# Design review: a minibinder against a Hyphomicrobiales glyoxalase

The target was a glyoxalase from Hyphomicrobiales.

Target sequence: MHLDHVNIHAYDLTAARNFLMGLLGVKVGWRPSFGVPGDWLYLDSRAVIHTWLKTGERGLGWVDHIAFGPCGDPDKKRGESQRQGYTFTEAGLIDTNITQFFVYGPEGMKIELQCERTIDHAR

Starting binder sequence: MRFFLRVYDGDTLLHEIDKTGYRVDSKEPVMLDGRRLYEVIATDEYGQEMTTYVFINNPNIRFEFVDEN

The two are predicted to dock like this:
Amino acid sequence: MHLDHVNIHAYDLTAARNFLMGLLGVKVGWRPSFGVPGDWLYLDSRAVIHTWLKTGERGLGWVDHIAFGPCGDPDKKRGESQRQGYTFTEAGLIDTNITQFFVYGPEGMKIELQCERTIDHAR
Amino acid sequence: MRFFLRVYDGDTLLHEIDKTGYRVDSKEPVMLDGRRLYEVIATDEYGQEMTTYVFINNPNIRFEFVDEN
């Protein structure tokens, strides 16, 4: 398991993208078909920054959440989260076989866990 | 238009869960292994389901759904 990405909400996606590309050398790449404007910004082969159009006035500033993965079997993660009594969501990540959990912690903490079943042992 | 599930401990906002684009299908109180929770099931226009679990860890936990124009 490793830090997968930071999710950023911005009112001006073009300004955010241009700043991050200029500062960090990240590049726009493939992004699942979410139906909401945004970019996945890649450093080498990894989409380390995900941007999302910000609407409305409230939130935890420009950082929405941090994400970790791979987090193992989704049924196991659900059971662990239920046993701990966390407030959390569970949904499929569009265009992937990933099950996405958002776990809500103290002081507005929001953590994404990306889980997927081991599909194949051919390695 | 934005649509949220907000979870409170009394008057203190603990969590805000964005449900924009989802329609709430169920918000039933349930018991899981002796624990009280609300299981909120919502579906978007493409049939994608999001399930939210809100545990009633103390008697002051409440939630509301909020539309923002």
């Amino acid at each position: 398991m490793h830090l997968d990405h930071v999710n950023i909400h911005a009112y001006d996606l073009t300004a955010a993208r241009n700043f991050l590309m200029g500062l960090l050398g990240v590049k726009v790449g493939w992004r699942p078909s979410f139906g909401v404007p945004g970019d996945w910004l890649y450093l080498d082969s990894r989409a380390v920054i995900h941007t999302w159009l910000k609407t409305g006035e409230r939130g935890l500033g420009w950082v929405d959440h941090i994400a970790f993965g791979p987090c193992g079997d989704p049924d196991k993660k659900r059971g662990e989260s239920q046993r701990q009594g966390y407030t959390f969501t569970e949904a499929g990540l569009i265009d992937t076989n990933i099950t996405q959990f958002f776990v809500y912690g103290p002081e507005g903490m929001k953590i994404e866990l990306q889980c997927e079943r081991t599909i194949d042992h051919a390695r | 238009m934005r649509f949220f599930l907000r979870v409170y401990d009394g008057d203190t906002l603990l969590h805000e869960i964005d449900k924009t684009g989802y329609r709430v299908d169920s918000k039933e109180p349930v018991m899981l292994d002796g624990r009280r929770l609300y299981e909120v099931i919502a579906t978007d226009e493409y049939g994608q389901e999001m399930t939210t679990y809100v545990f009633i860890n103390n008697p002051n936990i409440r939630f509301e759904f909020v539309d923002e124009n």

All structures and outcomes described here were predicted by computation, and none was tested experimentally.

## Methionine 1 to glutamine and phenylalanine 55 to proline

In the starting binder, the first baseline, Met1 had no steady target contact, while Phe55 on strand 6 lay against the target's Gln82 and Gly85. Predicted binding improved after these edits, and both were carried forward.

Gln1 remained free, while Pro55 rested on the target's Gly85, Tyr86 and Thr87. The binder's Ile17 and Leu32 lost contact with target Thr89 and Gln82, respectively. Proline's compact ring may have fitted the target loop better, though neither edit was tested alone.

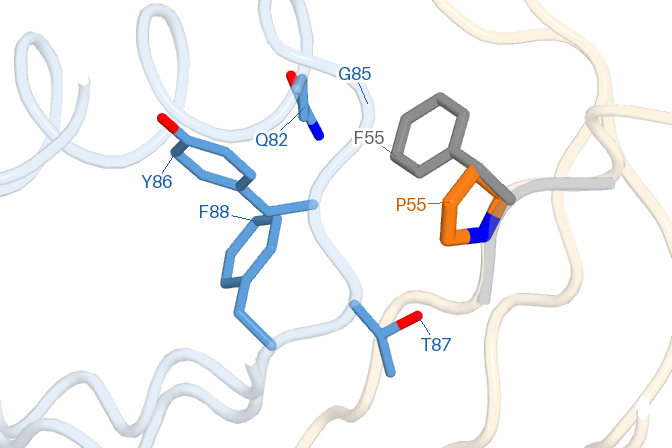
Phenylalanine 55 to proline, with the old side chain gray, the new one orange, and target Gln82 and Gly85 through Phe88 blue. In every panel, a dashed line is a polar contact in that particular model; some don't hold up in repeat predictions, and the text doesn't count them.

## Isoleucine 17 to leucine and threonine 51 to asparagine

Ile17, on binder strand 2, touched the target's Tyr104, and Thr51, on strand 6, paired backbones with target Glu90. Predicted affinity fell far below the baseline.

The variant could not be placed reliably on the target. Both edits removed beta-branched residues, which favor strands, so a less stable binding edge was one possible cause.

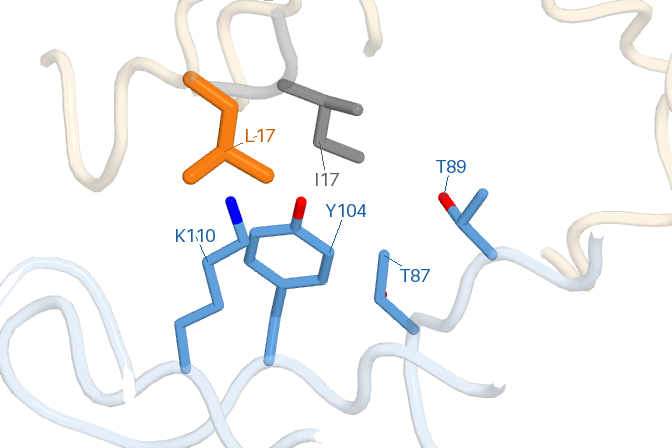
Isoleucine 17 to leucine, with target Thr87, Thr89 and Tyr104.

## Histidine 15 to serine and tyrosine 53 to arginine

His15, on binder strand 2, contacted target Thr87 and Tyr104. Tyr53, on strand 6, lay against target Phe88 and hydrogen-bonded to it backbone to backbone. With these edits applied, binding was expected to be greatly reduced.

No dependable bound structure emerged. The loss of either ring's packing could have been responsible.

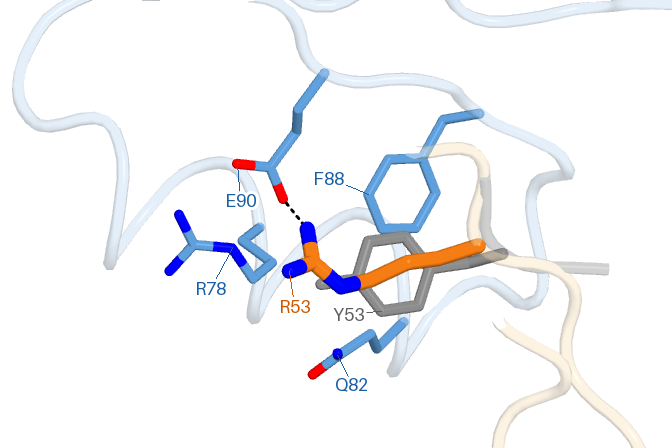
Tyrosine 53 to arginine, with target Arg78, Gln82, Phe88 and Glu90.

## Methionine 50 to glutamate

Met50, on binder strand 6, sat against the target's Thr89 and Ala91. The modelled interface was likely better than the baseline's, and the edit was kept.

Glu50 retained only the Thr89 contact, while the binder's Tyr46 gained one with target Gly35. A polar side chain may have suited this site better than methionine, but no salt bridge appeared to explain the gain.

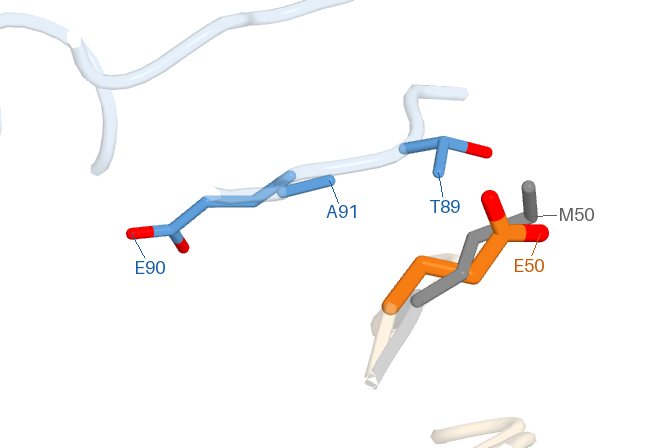
Methionine 50 to glutamate, beside target Thr89, Glu90 and Ala91.

## Leucine 14 to phenylalanine and glutamate 50 to lysine

Leu14, on binder strand 2, grazed target Gly105, and Glu50 rested on target Thr89. Predicted binding deteriorated sharply after the edits.

The binder's position became uncertain. Either the charge reversal at 50 or the added bulk at 14 might have disturbed the fit.

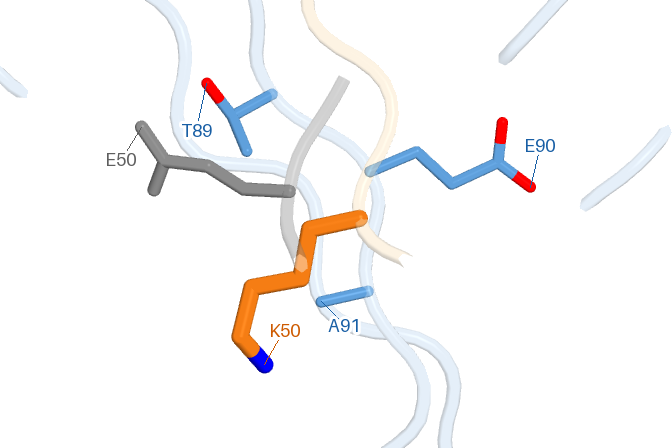
Glutamate 50 to lysine, with target Thr89, Glu90 and Ala91.

## Glutamate 16 to aspartate and glutamine 48 to lysine

Glu16, on binder strand 2, formed a salt bridge with target Arg58, and Gln48, on strand 6, touched target Ile94. Predicted affinity showed no real departure from the baseline, which was retained.

The shorter Asp16 lost the bridge, Lys48 only brushed target Ala91, Gly92 and Gln100, and the binder's Tyr46 left target Gly35. The lost contacts therefore seemed to contribute little.

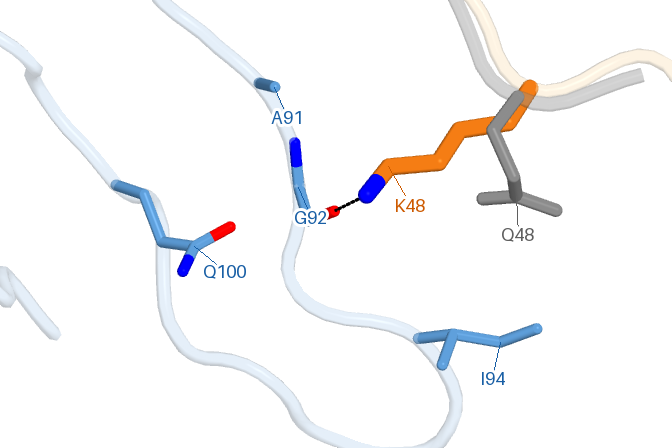
Glutamine 48 to lysine, near target Ala91, Gly92, Ile94 and Gln100.

## Tyrosine 46 to threonine and glutamate 50 to glutamine

Tyr46, in a binder loop, leaned on target Gly35, and Glu50 on target Thr89. With both edits applied, binding was predicted to be maintained, and neither was adopted.

Thr46 made no lasting contact, while Gln50 still met target Thr89. This suggested that position 50 did not require a negative charge.

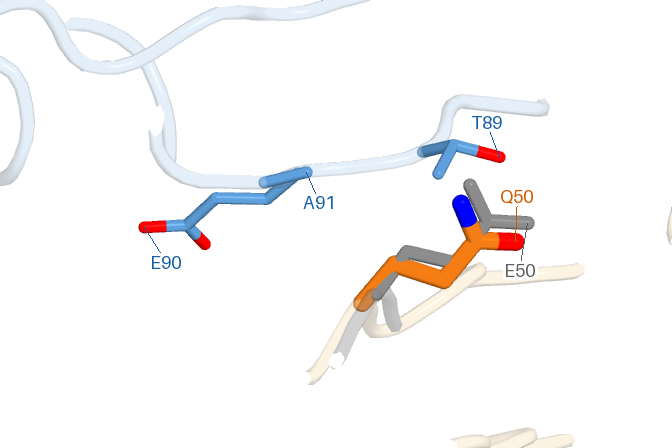
Glutamate 50 to glutamine, beside target Thr89, Glu90 and Ala91.

## Phenylalanine 4 to isoleucine and histidine 15 to methionine

Phe4, on binder strand 1, lay against target Arg58, and His15 against target Thr87 and Tyr104. The computed interface was likely far worse than the baseline's.

The complex was too uncertain to read contacts from. Flat rings may have mattered for target packing or, at position 4, for the binder's own fold.

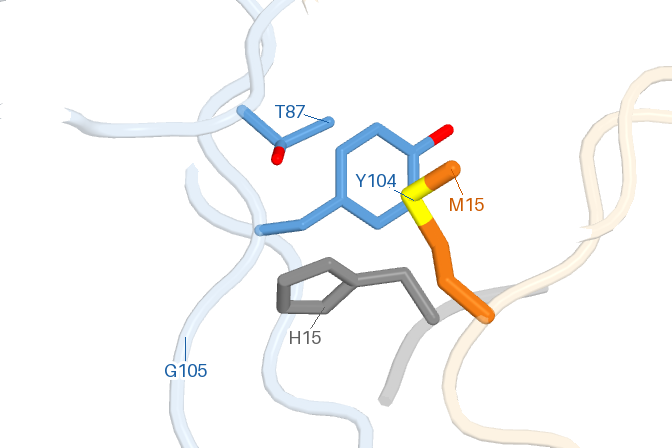
Histidine 15 to methionine, with target Thr87, Tyr104 and Gly105.

## Aspartate 18 to asparagine and arginine 35 to leucine

Asp18, on binder strand 2, had no regular target partner. Arg35, on strand 5, lay along target Arg83 and hydrogen-bonded to its backbone. Modelled binding deteriorated greatly after these edits.

No reliable placement was found. Leucine's side chain cannot donate that hydrogen bond, a plausible cost, although the edit at 18 could also have contributed.

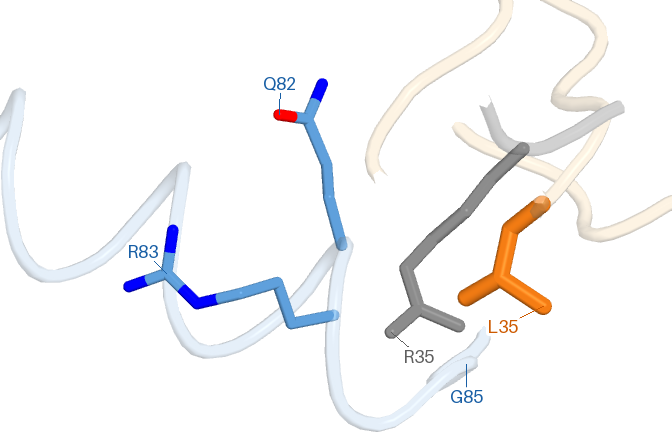
Arginine 35 to leucine, with target Gln82, Arg83 and Gly85.

## Arginine 35 to aspartate and threonine 52 to tyrosine

The binder's Arg35 engaged target Arg83, while Thr52, on strand 6, touched and hydrogen-bonded to target Thr89. Predicted affinity declined steeply from the baseline.

The variant had no convincing bound arrangement. Tyrosine may have crowded the paired strands, and aspartate probably lacked the reach to meet the target helix.

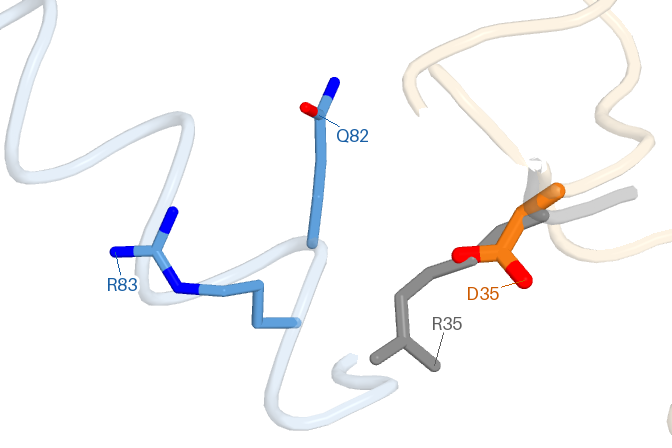
Arginine 35 to aspartate, with target Gln82 and Arg83.

## Tyrosine 53 to asparagine and proline 55 to tyrosine

The binder's Tyr53 paired with target Phe88, and Pro55 covered target Gly85 through Thr87. With these edits applied, expected binding was severely reduced.

The binder could not be positioned with confidence. Removing one aromatic ring and adding another at the target loop probably disrupted neighboring contacts, in unknown shares.

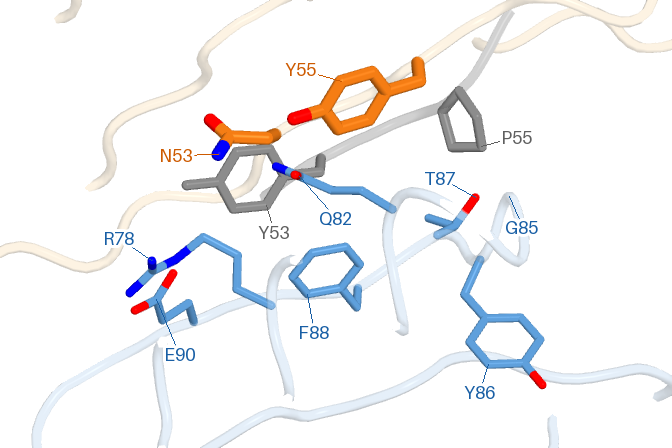
Tyrosine 53 to asparagine and proline 55 to tyrosine, with target Gln82 and Gly85 through Phe88.

## Aspartate 44 to serine and phenylalanine 63 to isoleucine

Neither Asp44, on binder strand 5, nor Phe63, on strand 7, touched the target consistently. The predicted interface was likely better than the baseline's, and both edits were carried forward.

Ser44 and Ile63 also lacked steady target partners, so contacts did not explain the gain. An effect through the binder's own fold was possible.

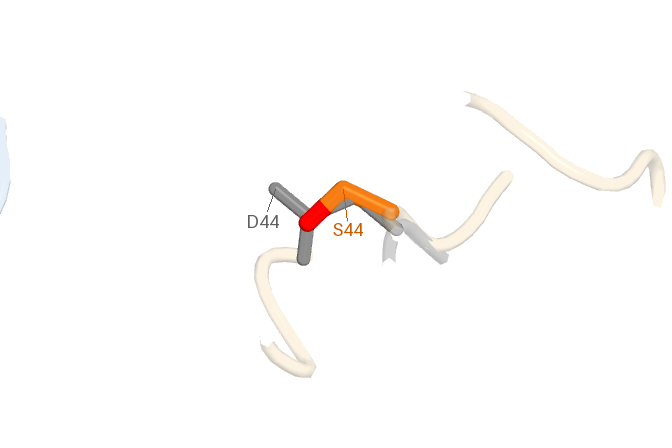
Aspartate 44 to serine, with no target residue close enough to draw.

## Glutamine 48 to arginine

The binder's Gln48 rested against target Ile94. Predicted binding remained comparable after this edit, and glutamine stayed.

Arg48 instead hydrogen-bonded to the target's Gln100 and Gly92 backbone. These bonds may merely have offset the lost packing and the cost of ordering a long side chain.

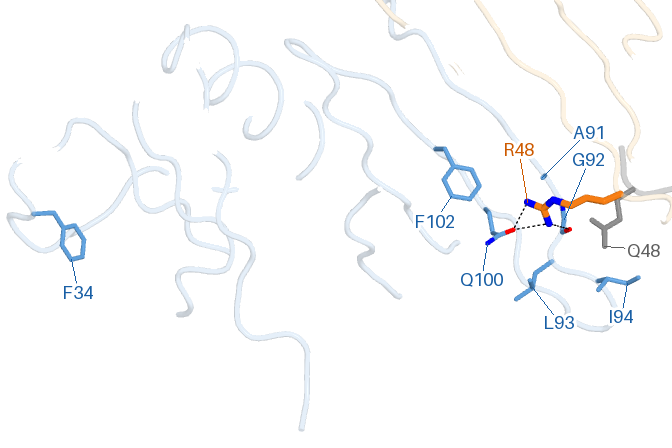
Glutamine 48 to arginine, near target Gly92, Ile94 and Gln100.

## Tyrosine 53 to histidine

The binder's Tyr53 met target Phe88 through both packing and a backbone hydrogen bond. Predicted affinity showed a large decline from the baseline.

His53 kept both interactions and added a hydrogen bond to target Gln82, so the contacts alone did not account for the drop. The smaller, more polar ring presumably buried Phe88 less effectively.

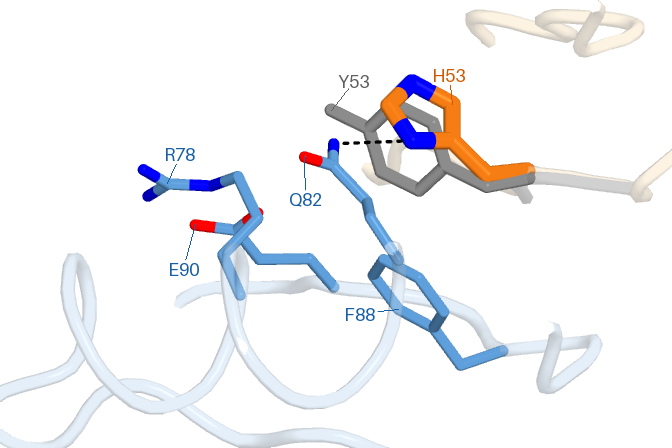
Tyrosine 53 to histidine, with target Arg78, Gln82, Phe88 and Glu90.

## Isoleucine 17 to threonine and tyrosine 46 to methionine

The binder's Ile17 touched target Tyr104, while Tyr46 lay on target Gly35 and hydrogen-bonded to its backbone. With the edits applied, binding was predicted to be reduced.

Thr17 still reached Tyr104, but Met46 had no stable contact. Because losing the Gly35 contact had been tolerated earlier, reduced hydrophobic surface at 17 seemed the likelier cause, though it was not isolated.

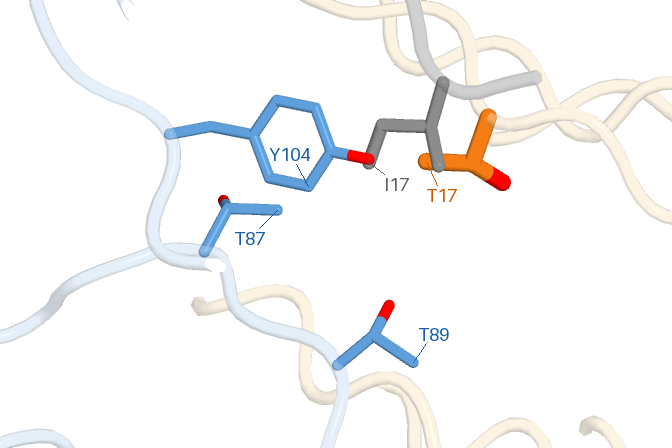
Isoleucine 17 to threonine, near target Thr87, Thr89 and Tyr104.

## Glutamate 49 to isoleucine and proline 55 to glutamate

On binder strand 6, Glu49 skimmed target Ala91, and Pro55 sat on target Gly85 through Thr87. The modelled interface was likely worse than the baseline's.

Ile49 made only glancing contact with target Glu90 through Gly92, and Glu55 retained just Gly85. Lost packing against target Tyr86 and Thr87 was a plausible reason.

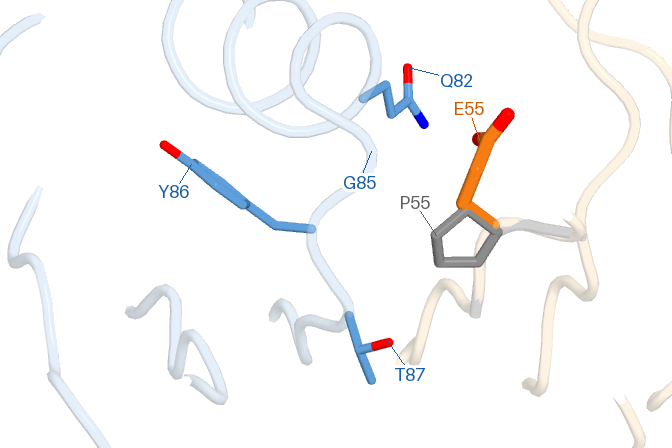
Proline 55 to glutamate, with target Gln82, Gly85, Tyr86 and Thr87.

## Arginine 35 to glutamate and threonine 52 to aspartate

In this baseline, the binder's Arg35 rested against target Arg83, and Thr52 touched and hydrogen-bonded to target Thr89. Computed binding deteriorated after the edits.

Glu35 lost contact with the target, whereas Asp52 preserved both interactions. The cost may have come from releasing the target helix, or from aspartate's poor suitability for strands.

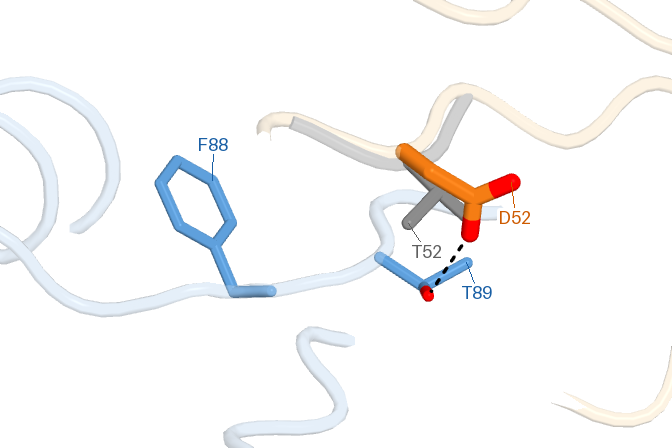
Threonine 52 to aspartate, beside target Phe88 and Thr89.

## Asparagine 69 to glutamine

Asn69, the binder's C-terminal residue, had no persistent target contact. Predicted affinity stayed level with the baseline, and the edit was not kept.

Gln69 was equally unengaged, consistent with a conservative change outside the interface.

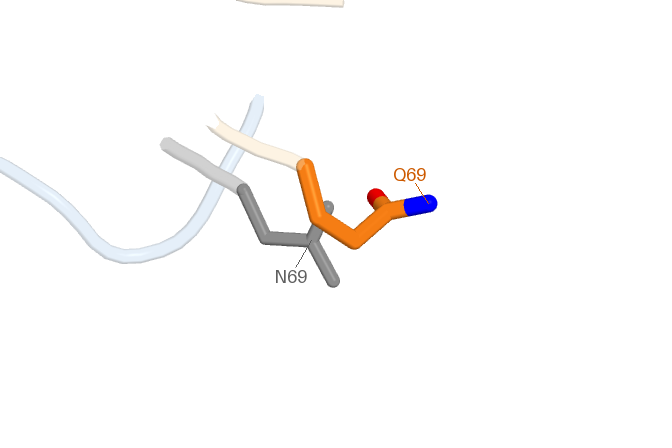
Asparagine 69 to glutamine, with no target residue near enough to show.

## Histidine 15 to glutamine and proline 55 to leucine

The binder's His15 contacted target Thr87, Tyr104 and Gly105, and Pro55 spanned target Gly85 through Thr87. With both edits applied, binding was expected to be reduced.

Gln15 kept Thr87 and Tyr104 and hydrogen-bonded to the former, but lost Gly105. Leu55 touched only Gly85. The new bond apparently did not make up for the reduced packing, though either edit could have caused the decline.

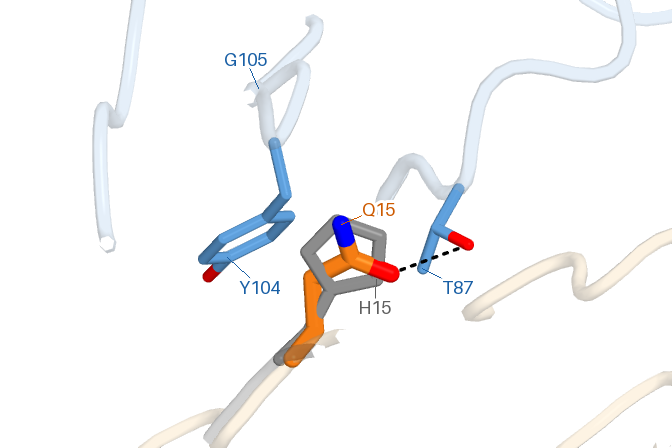
Histidine 15 to glutamine, with target Thr87, Tyr104 and Gly105.

## The resulting design

The best design combined methionine 1 to glutamine, aspartate 44 to serine, methionine 50 to glutamate, phenylalanine 55 to proline and phenylalanine 63 to isoleucine. Its predicted binding was far better than the starting binder's, and its interface was modelled with moderate confidence.

Final binder sequence: QRFFLRVYDGDTLLHEIDKTGYRVDSKEPVMLDGRRLYEVIATSEYGQEETTYVPINNPNIRIEFVDEN

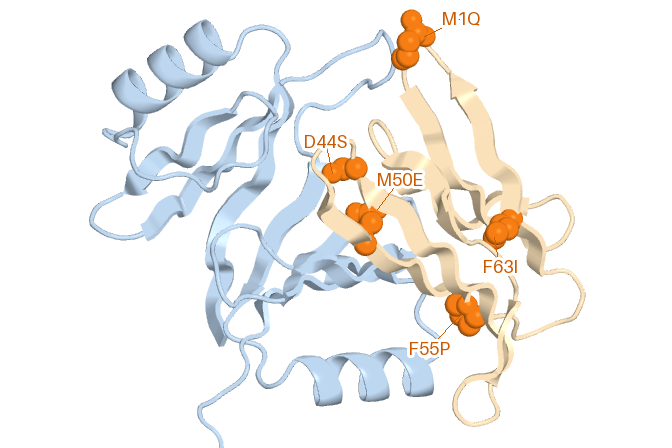
The final complex, with the target pale blue, the binder pale orange and side chains that differ from the start as orange spheres.

## What this target wanted from a binder

The predictions favored a binder strand paired along the target's Phe88 to Glu90, with backbone hydrogen bonds from binder Thr51 and Tyr53. The clearest side-chain preference was tyrosine at 53 against target Phe88, where even histidine was very costly. Binder position 50 did well with glutamate beside target Thr89, and glutamine appeared acceptable.

Paired edits gave less direct support for proline at binder position 55 against the target's Gly85 to Thr87 loop, and for small, beta-branched threonines at 51 and 52. On the flanks, the predictions favored the binder's His15 ring and hydrophobic Ile17 against target Tyr104, and the long Arg35 against target Arg83.

Binder positions 16, 46, 48 and 69 appeared more tolerant. The predictions argued against replacing Arg35 or Pro55 and, with the same caveat about paired edits, against lysine at 50 or a bulky ring at 52. Variants that added a hydrogen bond while shrinking a ring or giving up packing brought no predicted gain.